Recognition of MLP-like protein 423 by a nanobody

A tyrosine lies among the leucines and lysines of a β-sheet surface on MLP-like protein 423 from Cryptomeria japonica, offering both an aromatic face and a hydroxyl group. This surface and an adjoining loop form the site for the nanobody examined here. All structures are computed, and every judgement about binding derives from those models rather than from measurement.

Target sequence: MAHTVSWEAELNVPANQIWKAFENCADIFPKLMPNHFKSIDVLEGDGISPGSVRLIKYGEGFQLATYKLEKIESLDEAKMTATHTVLNGQIMNKYKTYKLTLKVSPGATSATCIVKWIIEYEPAHEGEVAHPENAKETAVHTFKVLEEYLLSNPLPVA

Starting nanobody: EVQLVESGGGLVQPGGSLTLSCAASGSLDSFLAMAWYRQAPGKKRELVAEIYFEYKGRYMDSVKGRFTISRDNAKNSVYLQMNSLRAEDTAVYYCAAQDSDGYDDDESHWGQGTLVTVSS

Numbering runs sequentially along each chain and follows no antibody scheme. The tyrosine is target Tyr67, initially contacted by binder Leu32 in CDR1, Phe53 in CDR2 and Ser100 in CDR3. Binder Tyr52 and Tyr55 cover a hydrophobic patch around target Leu43, while binder Arg58 and Asp105 form salt bridges with target Asp41 and Lys38, respectively. Each variant is made from, and compared with, the current lead, which at first is the starting nanobody.

The CDR2 mutation Phe53Ile is predicted to be neutral. Phenylalanine rests against target Tyr67, Leu69 and Asn88, whereas the smaller isoleucine reaches only Asn88. New contacts elsewhere, including a salt bridge from binder Asp105 to target Lys57, may offset the loss. Phe53 stays.

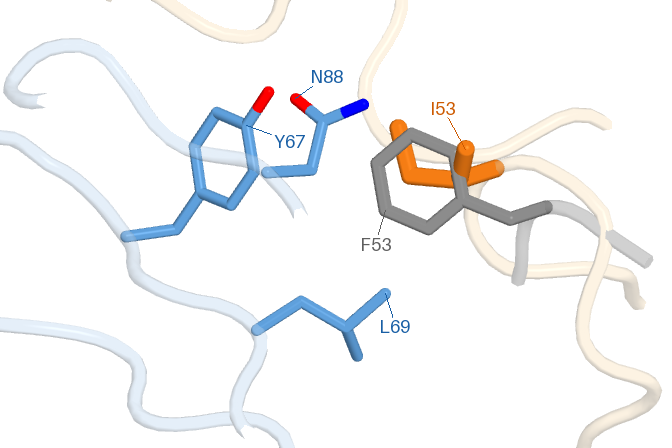
Phe53Ile is shown with the old side chain in gray, the new one in orange, and target Tyr67, Leu69 and Asn88 in blue. Throughout, dashed lines are the polar contacts of just the one model drawn; the description keeps to bonds found in a majority of the models.

A variant combining Tyr52Pro in CDR2 with Tyr103Thr in CDR3 ranks far worse. In the current lead, Tyr52 lies against target Leu43, Leu55 and Lys57 and hydrogen-bonds to that lysine, while Tyr103 meets target Thr66. The variant cannot be placed reliably on the target. Losing either ring, or constraining the backbone with proline, could be responsible.

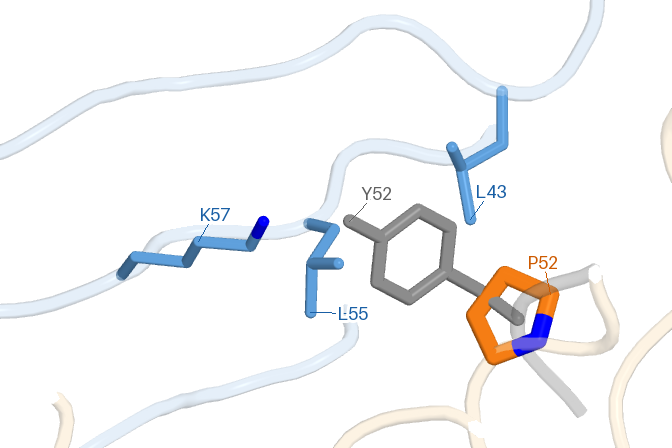
Tyr52Pro is shown with target Leu43, Leu55 and Lys57.

Tyr52Ile is predicted to be tolerated, without improving on the current lead. Isoleucine gives up the contact and hydrogen bond with target Lys57 but still covers Leu43 and Leu55, and the CDR3 backbone gains hydrogen bonds to target Tyr67 and Gln90. Hydrophobic packing may therefore matter more here than the tyrosine hydroxyl.

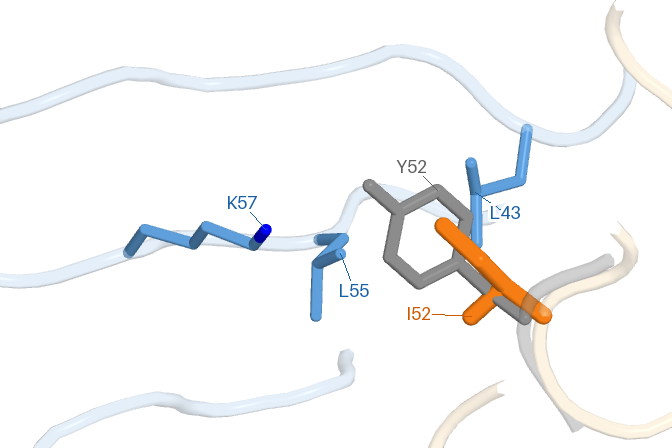
Tyr52Ile appears beside target Leu43, Leu55 and Lys57.

For Phe53Leu together with Tyr103Ser, the predicted effect is strongly negative. The mutations remove the rings that meet target Tyr67 and Thr66, respectively, and no dependable binding geometry emerges. Since position 53 accepts isoleucine, suspicion falls on the loss of Tyr103, although this pair does not isolate it.

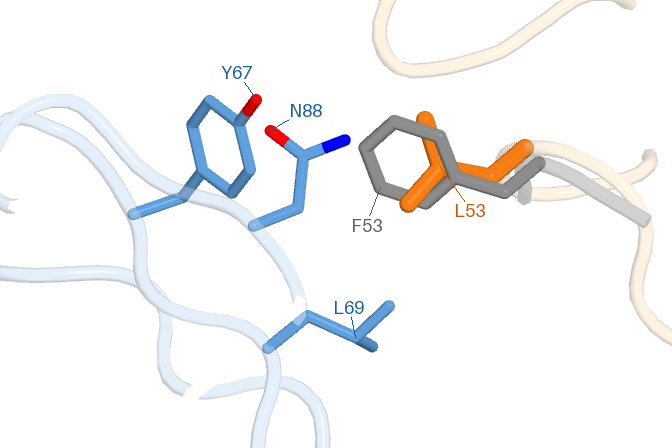
Phe53Leu is drawn with target Tyr67, Leu69 and Asn88.

Lys56Arg, in CDR2, ranks about level with the current lead and is not retained. The lysine has no persistent partner on the target, and arginine only grazes target Leu43. Exchanging one positive side chain for another at the rim appears to matter little.

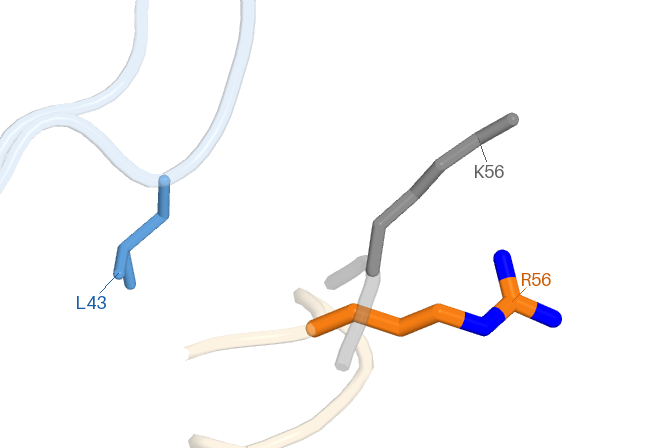
Lys56Arg is shown near target Leu43.

The neighbouring mutation Tyr55Met is predicted to be neutral. Tyrosine contacts target Leu43, Val53 and Leu69; methionine keeps Val53 and reaches Glu44 instead of the leucines. A flexible nonpolar chain seems an adequate substitute for the ring, but the current lead is unchanged.

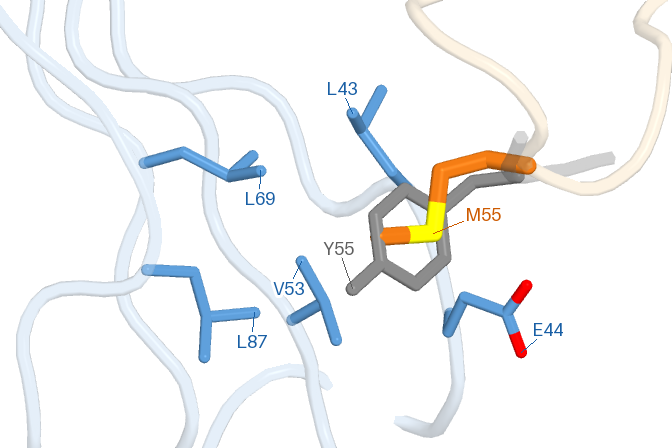
Tyr55Met appears among target Leu43, Glu44, Val53, Leu69 and Leu87.

Pairing Tyr52Ile with Arg58Lys leaves the ranking essentially unchanged. Isoleucine again covers target Leu43 and Leu55, while the shorter lysine fails to maintain the salt bridge to target Asp41. Because Tyr52Ile alone is also neutral, that bridge appears dispensable in this setting. Neither mutation is kept.

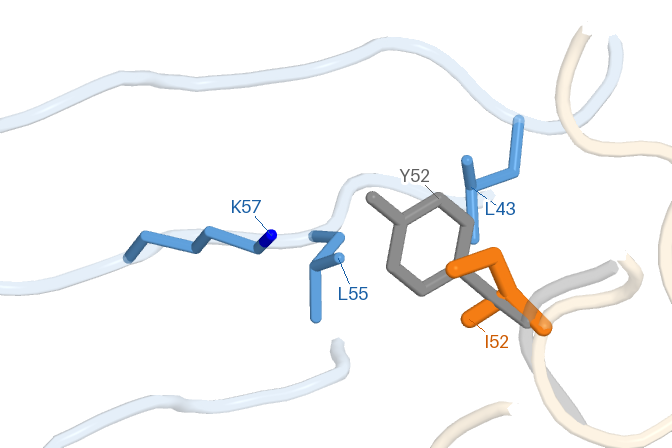
Tyr52Ile is drawn against target Leu43, Leu55 and Lys57.

Gly102Thr, in CDR3, is predicted to be beneficial and enters the current lead. The glycine backbone hydrogen-bonds to target Thr66, which threonine merely brushes. Binder Asp105 gains a salt bridge to target Lys57, while binder Tyr52 and Tyr55 lose some packing. These contacts do not readily explain the gain, as the same bridge appears in neutral variants. Threonine may restrict a flexible loop to a useful shape.

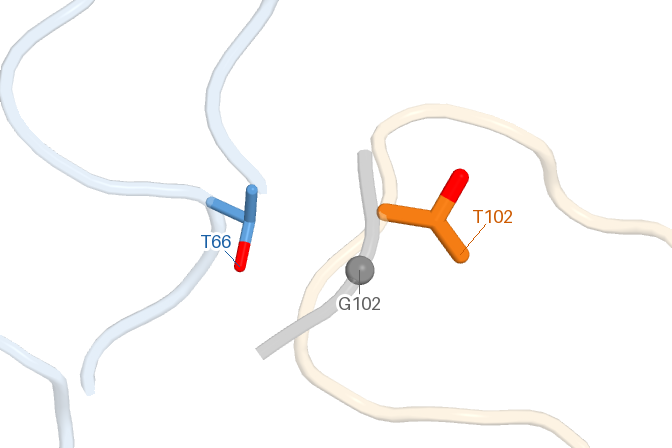
Gly102Thr is shown beside target Thr66.

The Tyr103Asn variant ranks worse. In the current lead, Tyr103 nestles against target Tyr58, Gly59, Glu60, Ala65 and Thr66, and hydrogen-bonds to the backbone of Phe62 and Ala65. Asparagine preserves only the bond from its own backbone to target Lys38. It is probably too short to fill this target loop and reach its polar groups.

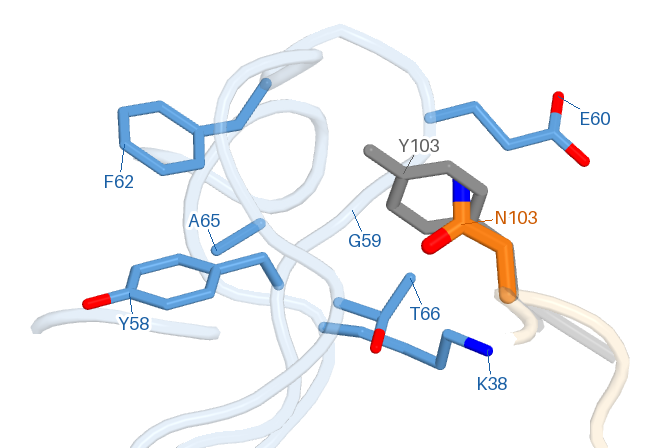
Tyr103Asn appears with target Lys38, Tyr58, Gly59, Glu60, Phe62, Ala65 and Thr66.

In CDR1, Leu32Ile is predicted to be tolerated. Both isomers contact target Leu55, Lys57 and Tyr67, suggesting that the position of the branch matters little when nonpolar bulk is conserved. Leu32 remains.

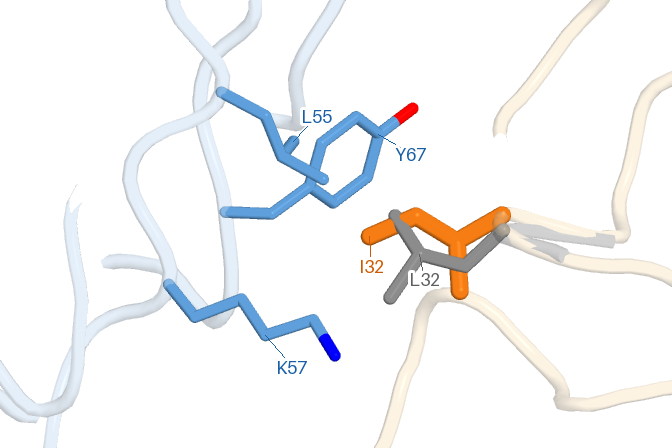
Leu32Ile is drawn with target Leu55, Lys57 and Tyr67.

Tyr52Gln combined with Thr102Leu is predicted to be severely damaging. A polar amide replaces the ring over target Leu43 and Leu55, and a larger side chain replaces the threonine near target Thr66. The modelled complex is too uncertain to assign new contacts, and either mutation could contribute.

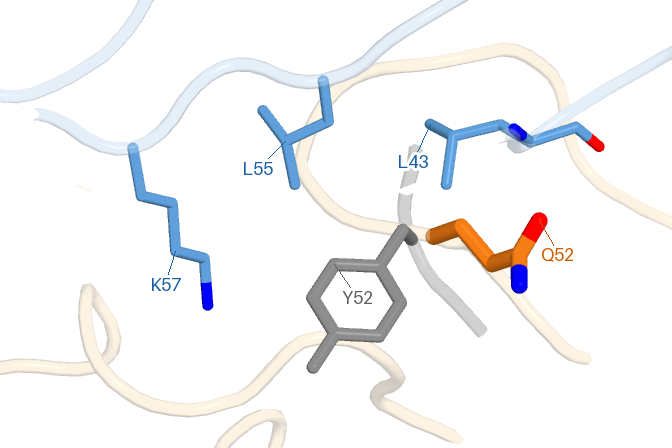
Tyr52Gln is shown with target Leu43, Leu55 and Lys57.

With Ser100Phe and Tyr103Leu, the predicted effect is negative. Phenylalanine keeps the serine's backbone hydrogen bond to target Thr66 and its contact with Tyr67. Leucine touches only target Glu60 and Thr66 and loses the hydrogen bonds of Tyr103. Poorer engagement of the target loop is the likelier cause, though the mutations are not separated.

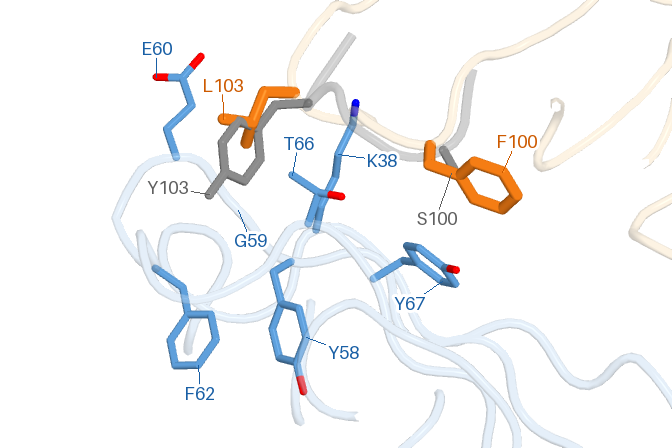
Tyr103Leu and Ser100Phe appear with target Lys38, Tyr58, Gly59, Glu60, Phe62, Thr66 and Tyr67.

Tyr52Gln on its own ranks far worse. Again no reliable complex forms in the model, so this mutation is sufficient without Thr102Leu. Glutamine can form hydrogen bonds and the isoleucine side chain cannot, yet it is isoleucine that is tolerated in the starting nanobody. Target Leu43 and Leu55 thus appear to need a substantial hydrophobic partner.

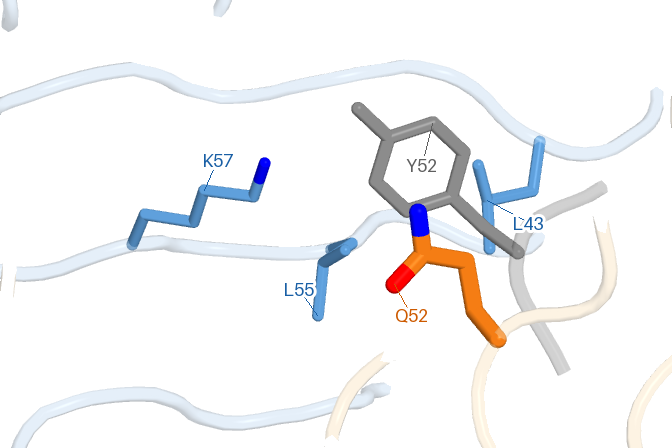
Tyr52Gln is drawn beside target Leu43, Leu55 and Lys57.

The CDR3 pair Ser100Arg and Asp104Ser is predicted to be advantageous, and both are carried forward. Arginine retains the backbone bond to target Thr66 and the packing against Tyr67, and adds hydrogen bonds to Tyr67 and Asn88. Position 104 only skims target Lys38 before and after. Among other shifts, binder Asp101 gains a hydrogen bond to target Gln90, and Asp105 loses its bridge to target Lys57. The arginine's long reach and polar tip offer a plausible explanation, but removing the charge at 104 may also help.

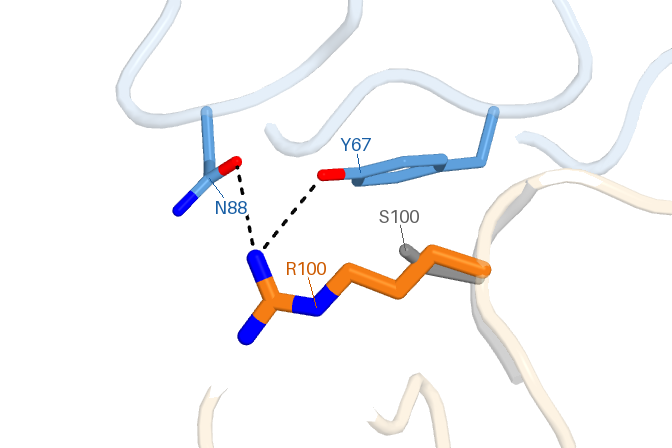
Ser100Arg is shown with target Tyr67 and Asn88.

Gln98Asp with Arg100Ile is predicted to be deleterious. Either residue at 98 makes only glancing contact with target Lys57. Isoleucine keeps the backbone bond to target Thr66 and still leans on Tyr67, but loses the hydrogen bonds to Tyr67 and Asn88. This supports a role for those bonds, without excluding a cost from the new aspartate.

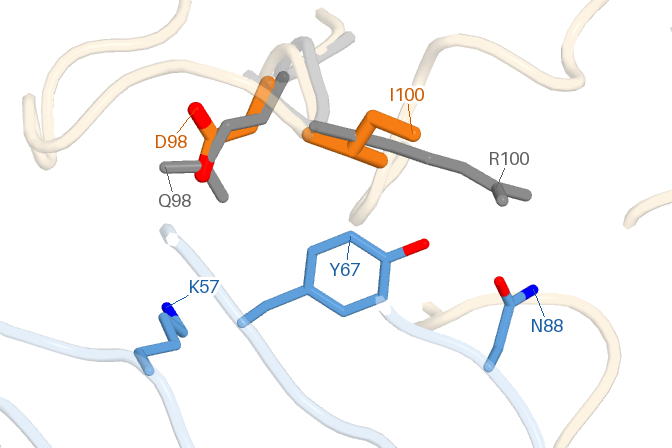
Arg100Ile and Gln98Asp appear with target Lys57, Tyr67 and Asn88.

Ala33Ser, in CDR1, ranks better and is retained. Neither residue makes lasting contact with the target, although binder Phe53 regains its contact with target Asn88. The effect is presumably indirect, perhaps through the hydroxyl adjusting how the binding loops sit.

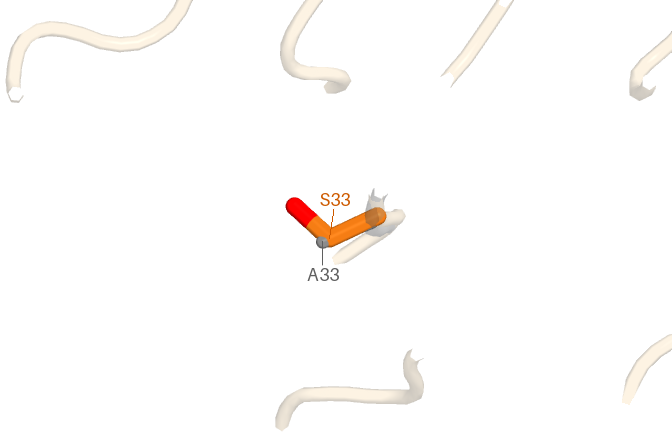
Ala33Ser is shown with no target residue close enough to be drawn.

The best design overall carries Ala33Ser, Ser100Arg, Gly102Thr and Asp104Ser. It ranks far better than the starting nanobody, and its interface is predicted with confidence.

Final nanobody: EVQLVESGGGLVQPGGSLTLSCAASGSLDSFLSMAWYRQAPGKKRELVAEIYFEYKGRYMDSVKGRFTISRDNAKNSVYLQMNSLRAEDTAVYYCAAQDRDTYSDDESHWGQGTLVTVSS

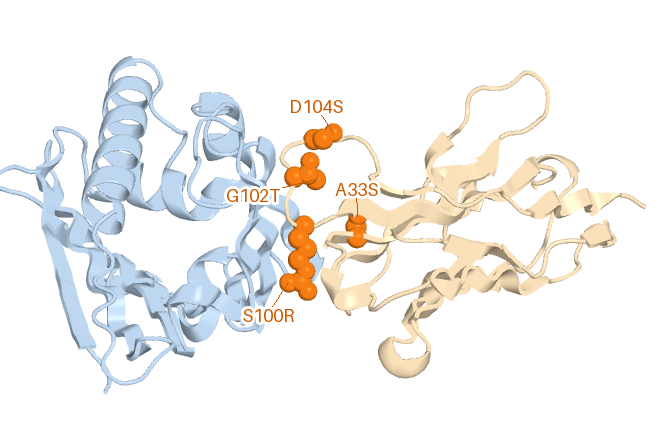
The final complex has the target in pale blue, the binder in pale orange, and the side chains that differ from the start as orange spheres.

Against this target, the predictions favor a sizeable hydrophobic residue at binder position 52, tyrosine or isoleucine, over target Leu43 and Leu55. They favor tyrosine at 103, where it both fills the target loop and hydrogen-bonds to its backbone. Around target Tyr67, the preferred arrangement has nonpolar residues at binder positions 32 and 53 and a hydrogen-bonding arginine at 100, accompanied by serine at 104. Threonine at 102 and serine at 33 are favored despite making little or no direct contact, while 55, 56 and 58 accept chemically related replacements. The models argue against glutamine at 52 and asparagine at 103. On the less direct evidence of paired mutations, they also discourage proline at 52, isoleucine at 100, and small or aliphatic residues at 103.